The target is a hydrolase of the HAD family from Actinomycetes. Its binding site combines helices that carry basic and nonpolar side chains with neighbouring loops, one of them rich in aspartate.

Target sequence: MRRALLVDVGGVLLLPNAELLTPVIARHGGVDTPEKFLRVHFAAYNAAFPSRGEPRDYYELLPRYAGVPEQRWRTCAEEYLAISRTRNMWHAPDPASRQALAAATEAGLRVAVVSQADGRIAQMLLDARMCQEGDGPGVPVDAVLDSAIVGFDKPDPRLFRAALERVGVDAAHAVHVGDTVPADVRGAQAAGIRAVHYDPYDDCDDPGDHEHVHRLREVLALVPR

Starting nanobody sequence: QVQLVESGGALVQPGGSLRLSCAASGFTFSVSIDRWYRQAPGKEREWVAGIISIPGFTSYEDSVEGRFTISRDDARNTVYLQMNSLKPEDTAVYYCTKKVINIEEVKTYTYWGQGTQVTVSS

Co-folded model of the target and the binder:
């Protein structure tokens, strides 16, 4: 019986570039180390994408979470956003998540990467040595789906169903894991796929609404038989 | 040492109201996530409501949404749960929790109160 793991990229496999972004925050009086920045990122991101209701502007929340003085919030957010647009902040590979992908493959799971992206996600994963379809410098996975190439954005269930088709696995034997409730959890649920929220610090606003893991590797125990 | 103390639990008739309080002591202000849980006899503990300190977003379990309201008073370091239109199904021990983001240690700590009994019966 074929089983599959569907996995998000942003905030799971590729993290924000804390080395690039922390100096921006620190200049405005906020957190000043990459480790503190990443902790704040997850808290602010979960607050921006609540389990229910309308998403908020992550760039507005981040300076507040980072301890930037109120009079500098807007300026900090504008500088952060400008850098994020010109330098693509989502390219720092997470070693623990790379190890979890390798463990999934070794366990005989089919693995598909499912990304809300702009057509470049396969190259970004390859450049980061995270993963690729087939042999290469990262973990070999069975499919890499980019929403811009596939033509459906998260949470449209058709993106998730395309991933299942690519790996030849029924929804009942797959799990999707991602860091964004309105996109990943709701999209996977709409496709009939068991949805898991990757929430490393337990920051989710609604812990009773859906399943969570704090380390990506934990999801392997949740894949249905 | 951080302590959370719930109060306000009582016996009330169906349709009545109660306000629960969760007072925190030994705690310096920081980014936190505050939650209420409840546990009915013989059942597992379940999440009821939550509030995130920045920007004050609230969320609710389906069966209480529209009837319960969570709020914060930062000056008193206290979180409230206003419970209206109470039903027998709301009978439980109610627990508050405070999850504190410790930026310096890059860790998160969760504290629990000892609980306050709410009983809804005619």
């Amino acid at each position: 019986m074929r089983r599959a793991l569907l996995v998000d990229v942003g905030g799971v496999l590729l993290l924000p570039n804390a080395e690039l972004l922390t100096p921006v925050i620190a200049r405005h009086g906020g957190v000043d180390t990459p480790e503190k920045f990443l902790r704040v990122h997850f808290a602010a991101y979960n607050a921006a994408f609540p389990s229910r209701g309308e998403p908020r502007d992550y760039y507005e929340l981040l300076p507040r979470y980072a301890g930037v003085p109120e009079q500098r919030w807007r300026t900090c957010a504008e500088e952060y956003l400008a850098i994020s647009r010109t330098r693509n902040m989502w390219h720092a590979p997470d070693p623990a998540s790379r190890q979890a992908l390798a463990a999934a493959t070794e366990a005989g799971l089919r693995v598909a990467v499912v990304s809300q992206a702009d057509g470049r996600i396969a190259q970004m994963l390859l450049d980061a040595r995270m993963c690729q379809e087939g042999d290469g410098p990262g973990v070999p996975v069975d499919a890499v789906l980019d929403s811009a190439i596939v033509g459906f954005d998260k949470p449209d269930p058709r993106l998730f169903r395309a991933a299942l088709e690519r790996v030849g696995v029924d929804a009942a034997h797959a799990v999707h894991v991602g860091d964004t409730v309105p996109a990943d959890v709701r999209g996977a649920q709409a496709a009939g796929i068991r949805a898991v929220h990757y929430d490393p610090y337990d920051d989710c606003d609604d812990p009773g609404d859906h399943e969570h893991v704090h380390r990506l590797r934990e999801v392997l125990a949740l894949v249905p038989r | 040492q951080v302590q959370l103390v719930e109060s306000g639990g009582a016996l009330v008739q169906p349709g009545g109201s109660l306000r629960l309080s969760c007072a925190a002591s030994g705690f310096t202000f920081s980014v936190s996530i505050d939650r209420w849980y409840r546990q009915a006899p013989g059942k597992e503990r379940e999440w009821v409501a939550g509030i995130i300190s920045i920007p004050g977003f609230t969320s609710y379990e389906d069966s209480v949404e529209g009837r319960f309201t969570i709020s914060r008073d930062d000056a008193r370091n206290t979180v409230y749960l206003q419970m209206n239109s109470l039903k027998p199904e709301d009978t439980a021990v109610y627990y508050c929790t405070k999850k504190v983001i410790n930026i310096e240690e890059v860790k998160t700590y969760t504290y629990w109160g000892q609980g306050t009994q709410v009983t809804v019966s005619s």

Every structure and binding change described here comes from computational prediction, with no laboratory measurement. Residues are numbered sequentially along each chain.

In the starting complex, the binder's CDR3 lies along target E35, K36, R39 and V40, while its CDR2 covers target A47, R56, L61, R64 and Y65. Binder R35 and K99 engage the target's acidic loop, which runs from Y201 to P207. Each mutant is made from the running best, initially this design, and compared with it.

The substitution V106->N in CDR3 lowers predicted affinity. Valine rests against target E35, whereas the asparagine mutant cannot be placed reliably on the target. A polar amide may be a poor partner for the carbon portion of that glutamate.

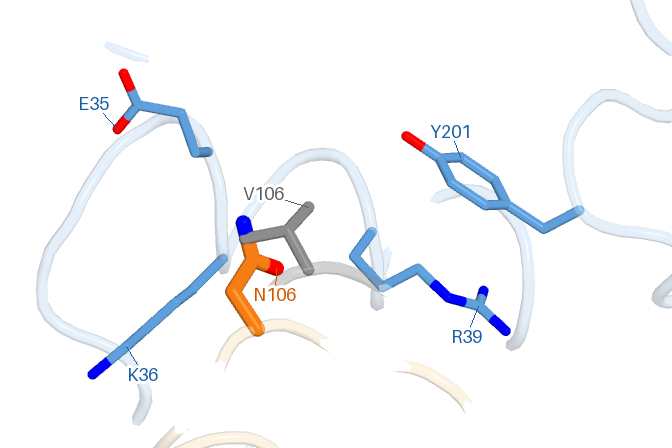
V106->N near target E35, K36 and R39, with the old side chain in gray, the new one in orange and target residues in blue. Dashes in these pictures mark polar contacts in a single prediction; the text goes by what most predictions agree on, which may be fewer bonds.

F57->G, in CDR2, is predicted to be deleterious. The phenyl ring lies against target A47 and R56, and with glycine the binding geometry becomes uncertain. Glycine both removes the side chain and loosens the backbone, and either could matter.

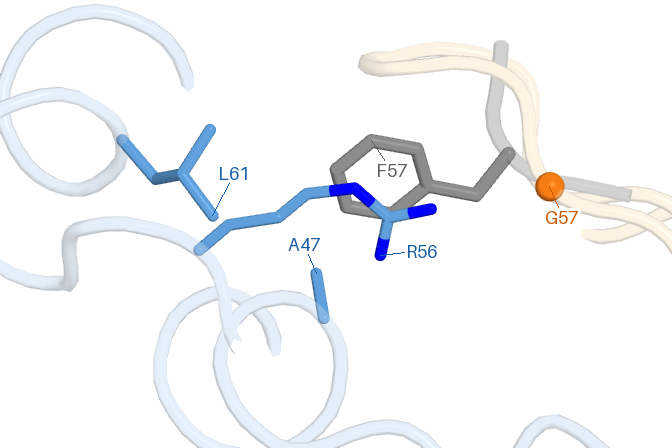
F57->G with target A47, R56 and L61.

With I52->V, also in CDR2, predicted affinity is essentially unchanged. Isoleucine contacts target D205, while the shorter valine only grazes target Y65. The D205 contact therefore seems dispensable here, though the running best keeps isoleucine.

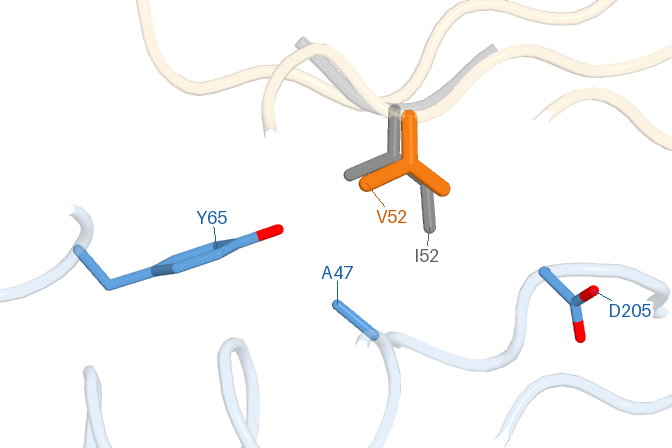
I52->V among target A47, Y65 and D205.

The F57->S mutant ranks higher and becomes the running best. Serine trades the ring's packing for a light touch on target R56, and binder P55 now settles against that arginine. Since glycine does not help, removing bulk cannot be the whole explanation. Serine may make room while keeping the loop better ordered.

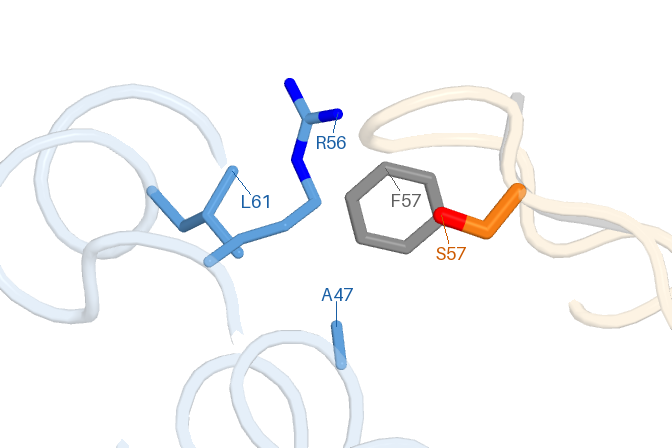
F57->S beside target A47, R56 and L61.

V106->G is predicted to be neutral and is not carried forward. In this background valine contacts target E35 and K36, but glycine scarcely reaches K36. Binder I103 loses its packing, and binder E104 exchanges its salt bridge to K36 for a backbone hydrogen bond. The loop can apparently adjust to a missing side chain, although it does not tolerate asparagine in the starting design.

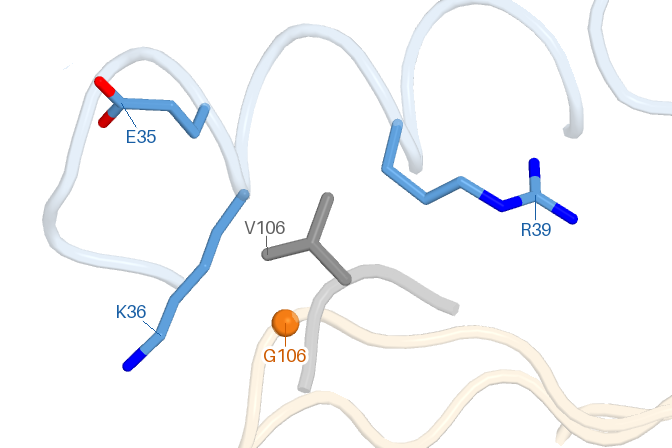
V106->G alongside target E35, K36 and R39.

With P55->D in CDR2, predicted affinity falls sharply. Proline sits against target R56 and L61, and the aspartate mutant has no dependable binding mode. Despite the nearby arginine, a carboxylate probably cannot replace a ring that both covers leucine and restrains the backbone.

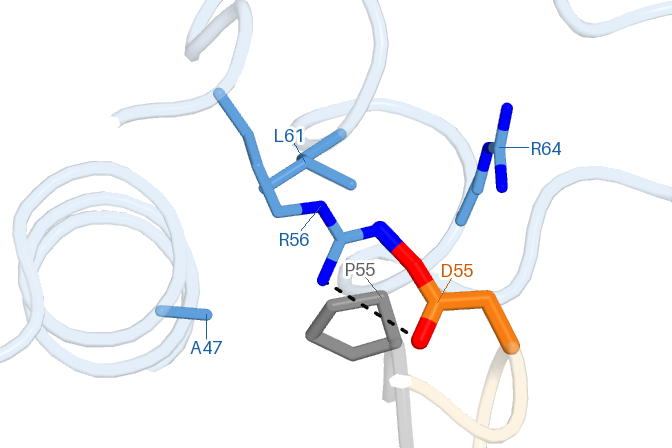
P55->D with target R56, L61 and R64.

At the adjacent position, I54->Q ranks far lower. Isoleucine presses against target R64 and Y65 and forms a backbone hydrogen bond to Y65. Glutamine yields no well-defined complex, suggesting that this surface prefers a nonpolar partner to a flexible amide.

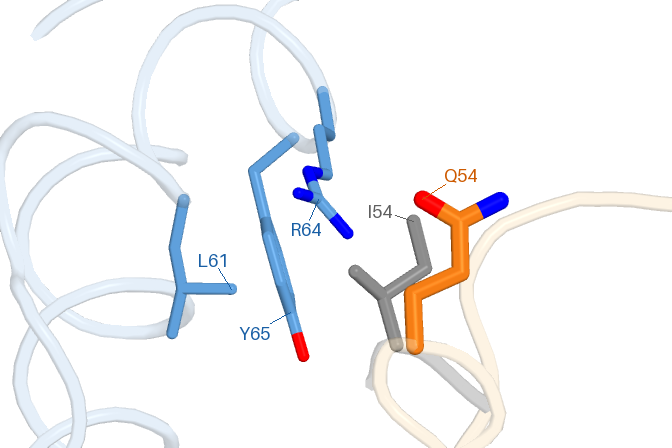
I54->Q facing target L61, R64 and Y65.

T108->Y, in CDR3, is predicted to be strongly deleterious. Threonine hydrogen-bonds to target R39, while the mutant's placement is unresolved. Tyrosine also has a hydroxyl, but holds it at the end of a large ring that may not fit here.

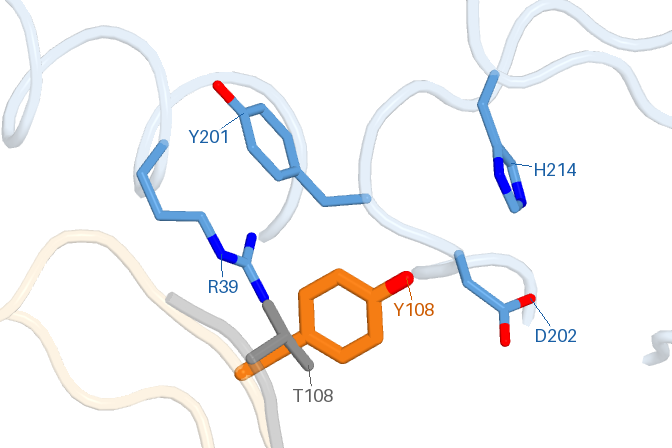
T108->Y near target R39, Y201 and D202.

The CDR3 substitution I101->D brings a large fall in predicted affinity. Isoleucine lies along target R39. Aspartate could in principle pair with that arginine, yet no reliable arrangement emerges. Lost nonpolar packing and repulsion from the target's acidic loop are both plausible causes.

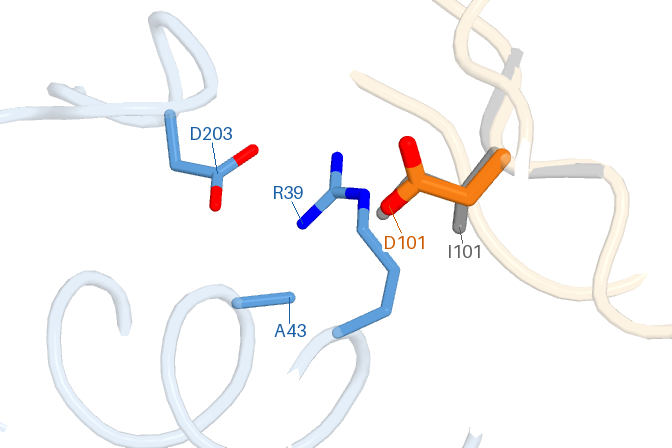
I101->D laid onto the earlier design's pose, with target R39, A43 and D203.

Back in CDR2, the P55->E mutant ranks far lower. Proline's contacts with target R56 and L61 give way to a complex too uncertain to interpret. Glutamate reaches one carbon farther than aspartate yet fares similarly, which suggests that the difficulty lies in exchanging a rigid, nonpolar ring for an acid of either length.

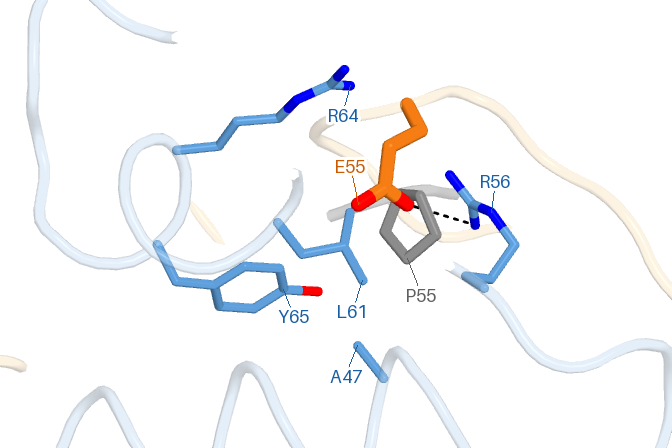
P55->E with target R56, L61 and R64.

With V31->I in the binder's CDR1, predicted affinity rises sharply, and this mutant becomes the running best. Both side chains contact target Y65, and the extra carbon may fit the ring more closely. Elsewhere, binder S57 gains a hydrogen bond to target R56, and binder W47 and S59 meet target R52, while binder I33, R35 and W47 give up contacts with the acidic loop. The benefit may owe as much to this redistribution as to local packing.

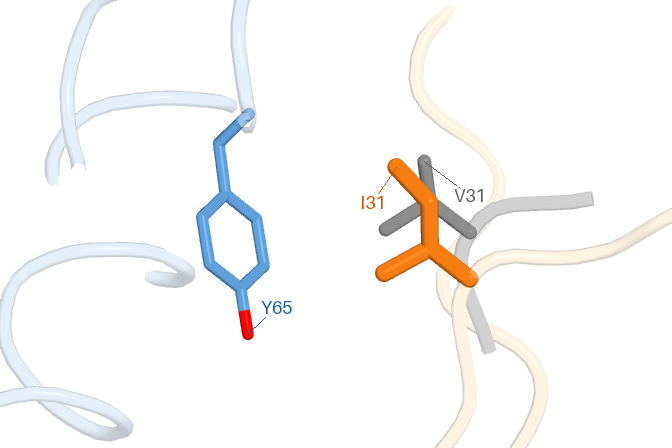
Binder V31->I beside target Y65.

N102->Y, in CDR3, ranks far below the running best. Asparagine only brushes target R39. Tyrosine instead contacts target F49, Y58 and Y59, with a backbone hydrogen bond to Y59, and the nanobody is docked differently. These contacts belong to another binding mode, so they cannot be read as additions to the existing interface.

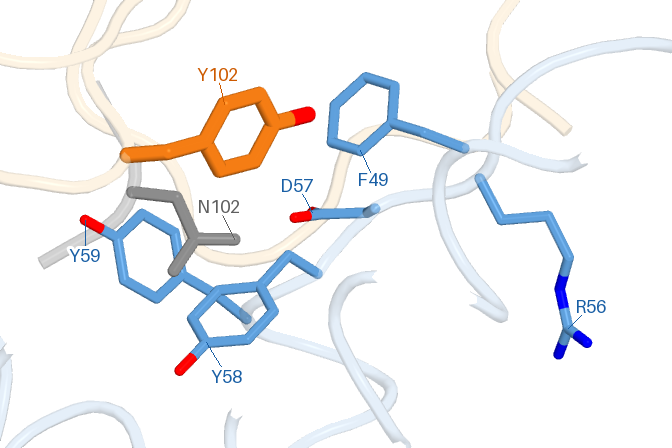
N102->Y with target F49, Y58 and Y59, the earlier binder laid onto the mutant's pose.

For S59->K in CDR2, predicted affinity falls steeply. Lysine keeps serine's contact with target R52 and adds a salt bridge to target D205, and several acidic-loop contacts return. However, binder W47, I101 and V106 lose their packing against target R52, A43 and R39, respectively. These losses, perhaps with the cost of a positive charge beside R52, appear to outweigh the salt bridge.

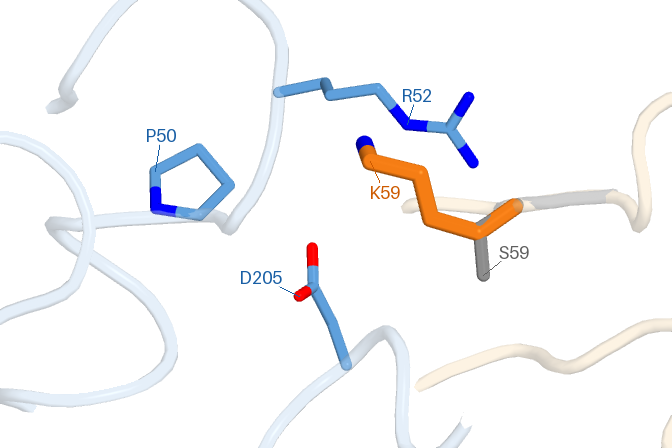
S59->K with target P50, R52 and D205, the earlier binder laid onto the mutant's pose.

I103->M in CDR3 is predicted to be highly deleterious. Isoleucine contacts target V40, and methionine reaches target K36 as well, but the nanobody shifts. Binder I33 and R35 gain acidic-loop contacts, while binder W47 and S59 leave target R52 and binder I101 leaves target A43. The longer, unbranched side chain may seat the whole binder less well.

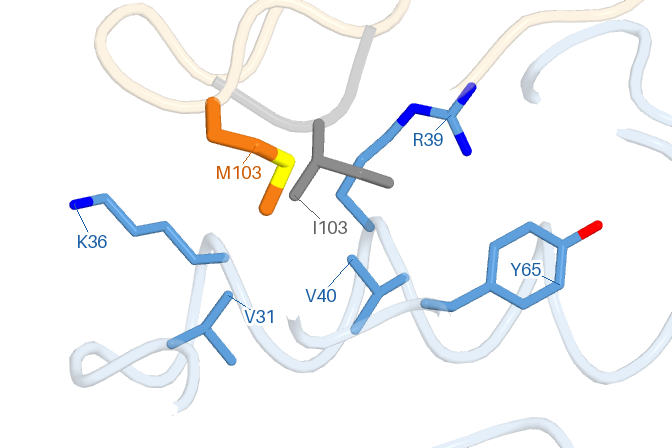
I103->M among target K36, R39 and V40.

The I54->F mutant ranks much lower. Phenylalanine preserves isoleucine's contacts with target R64 and Y65, including the backbone hydrogen bond, and also reaches target L61. Acidic-loop contacts again return, but binder S57 loses its hydrogen bond to target R56, and binder W47 and S59 part from target R52. Together with the glutamine result, this suggests that position 54 depends on shape as well as hydrophobicity.

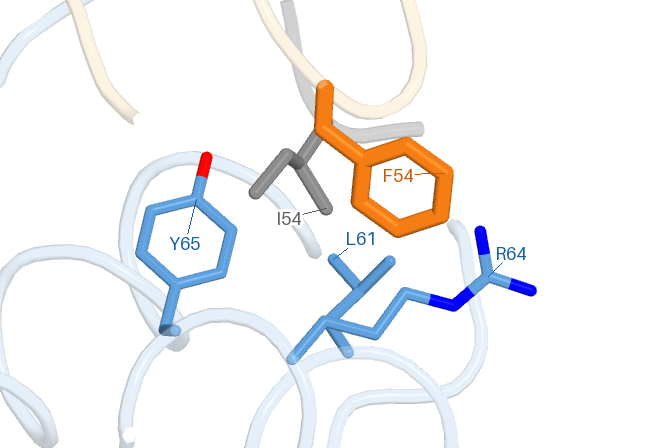
I54->F facing target L61, R64 and Y65.

V106->L is predicted to be beneficial and is carried forward. Valine here contacts target E35, R39 and Y201, whereas leucine lies across E35, K36 and R39, and binder T108 gains packing against target D202. Leucine probably covers the carbon stems of these charged helix residues more effectively, a contribution that neither glycine nor asparagine is suited to make.

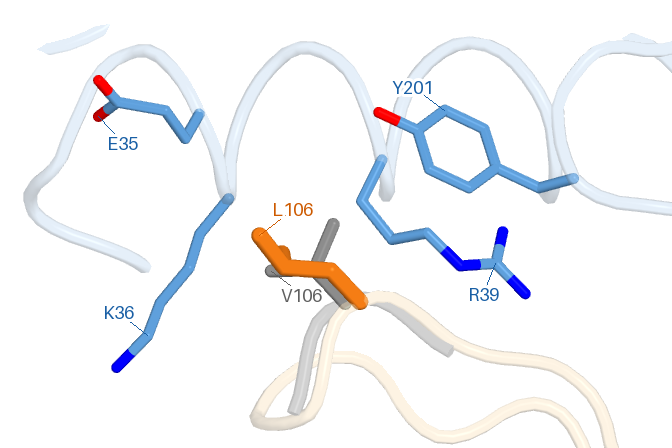
V106->L with target E35, K36, R39 and Y201.

The best design overall is V31->I/F57->S/V106->L, which ranks far higher than the start and has a confidently predicted interface.

Final sequence: QVQLVESGGALVQPGGSLRLSCAASGFTFSISIDRWYRQAPGKEREWVAGIISIPGSTSYEDSVEGRFTISRDDARNTVYLQMNSLKPEDTAVYYCTKKVINIEELKTYTYWGQGTQVTVSS

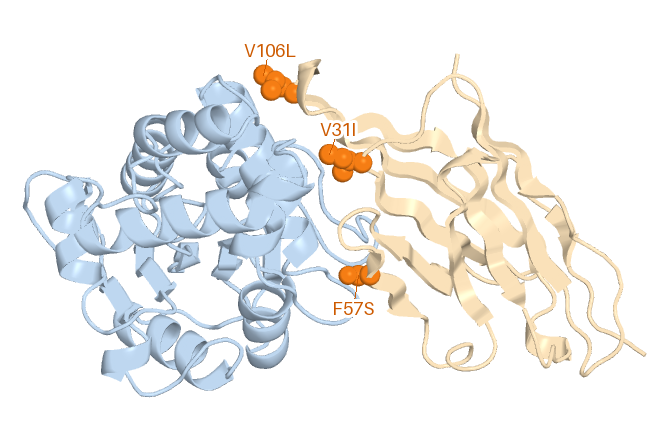
The whole final complex, with the target in pale blue, the binder in pale orange and the side chains of V31->I/F57->S/V106->L as orange spheres.

Against this target, the predictions favor closely fitted nonpolar side chains on the helices, even where the target residues are charged. Binder I31 and I54 cover target Y65, binder P55 meets target R56 and L61, and binder I101, I103 and L106 line the target helix from E35 to A43. Small hydroxyl residues suit binder positions 57 and 108, which hydrogen-bond to target R56 and R39, and position 59, which lies against target R52. The modelled salt bridges join binder R35, K99 and E104 to target D206, D202 and K36, respectively, although no substitution tests them directly.

The predictions disfavor acids at binder positions 55 and 101, amides at 54 and 106, glycine at 57, lysine at 59, methionine at 103, and the aromatic residues tried at 54, 102 and 108. They favor modest adjustments that preserve the contacts with target A43, R52 and R56 over extra local contacts gained at their expense.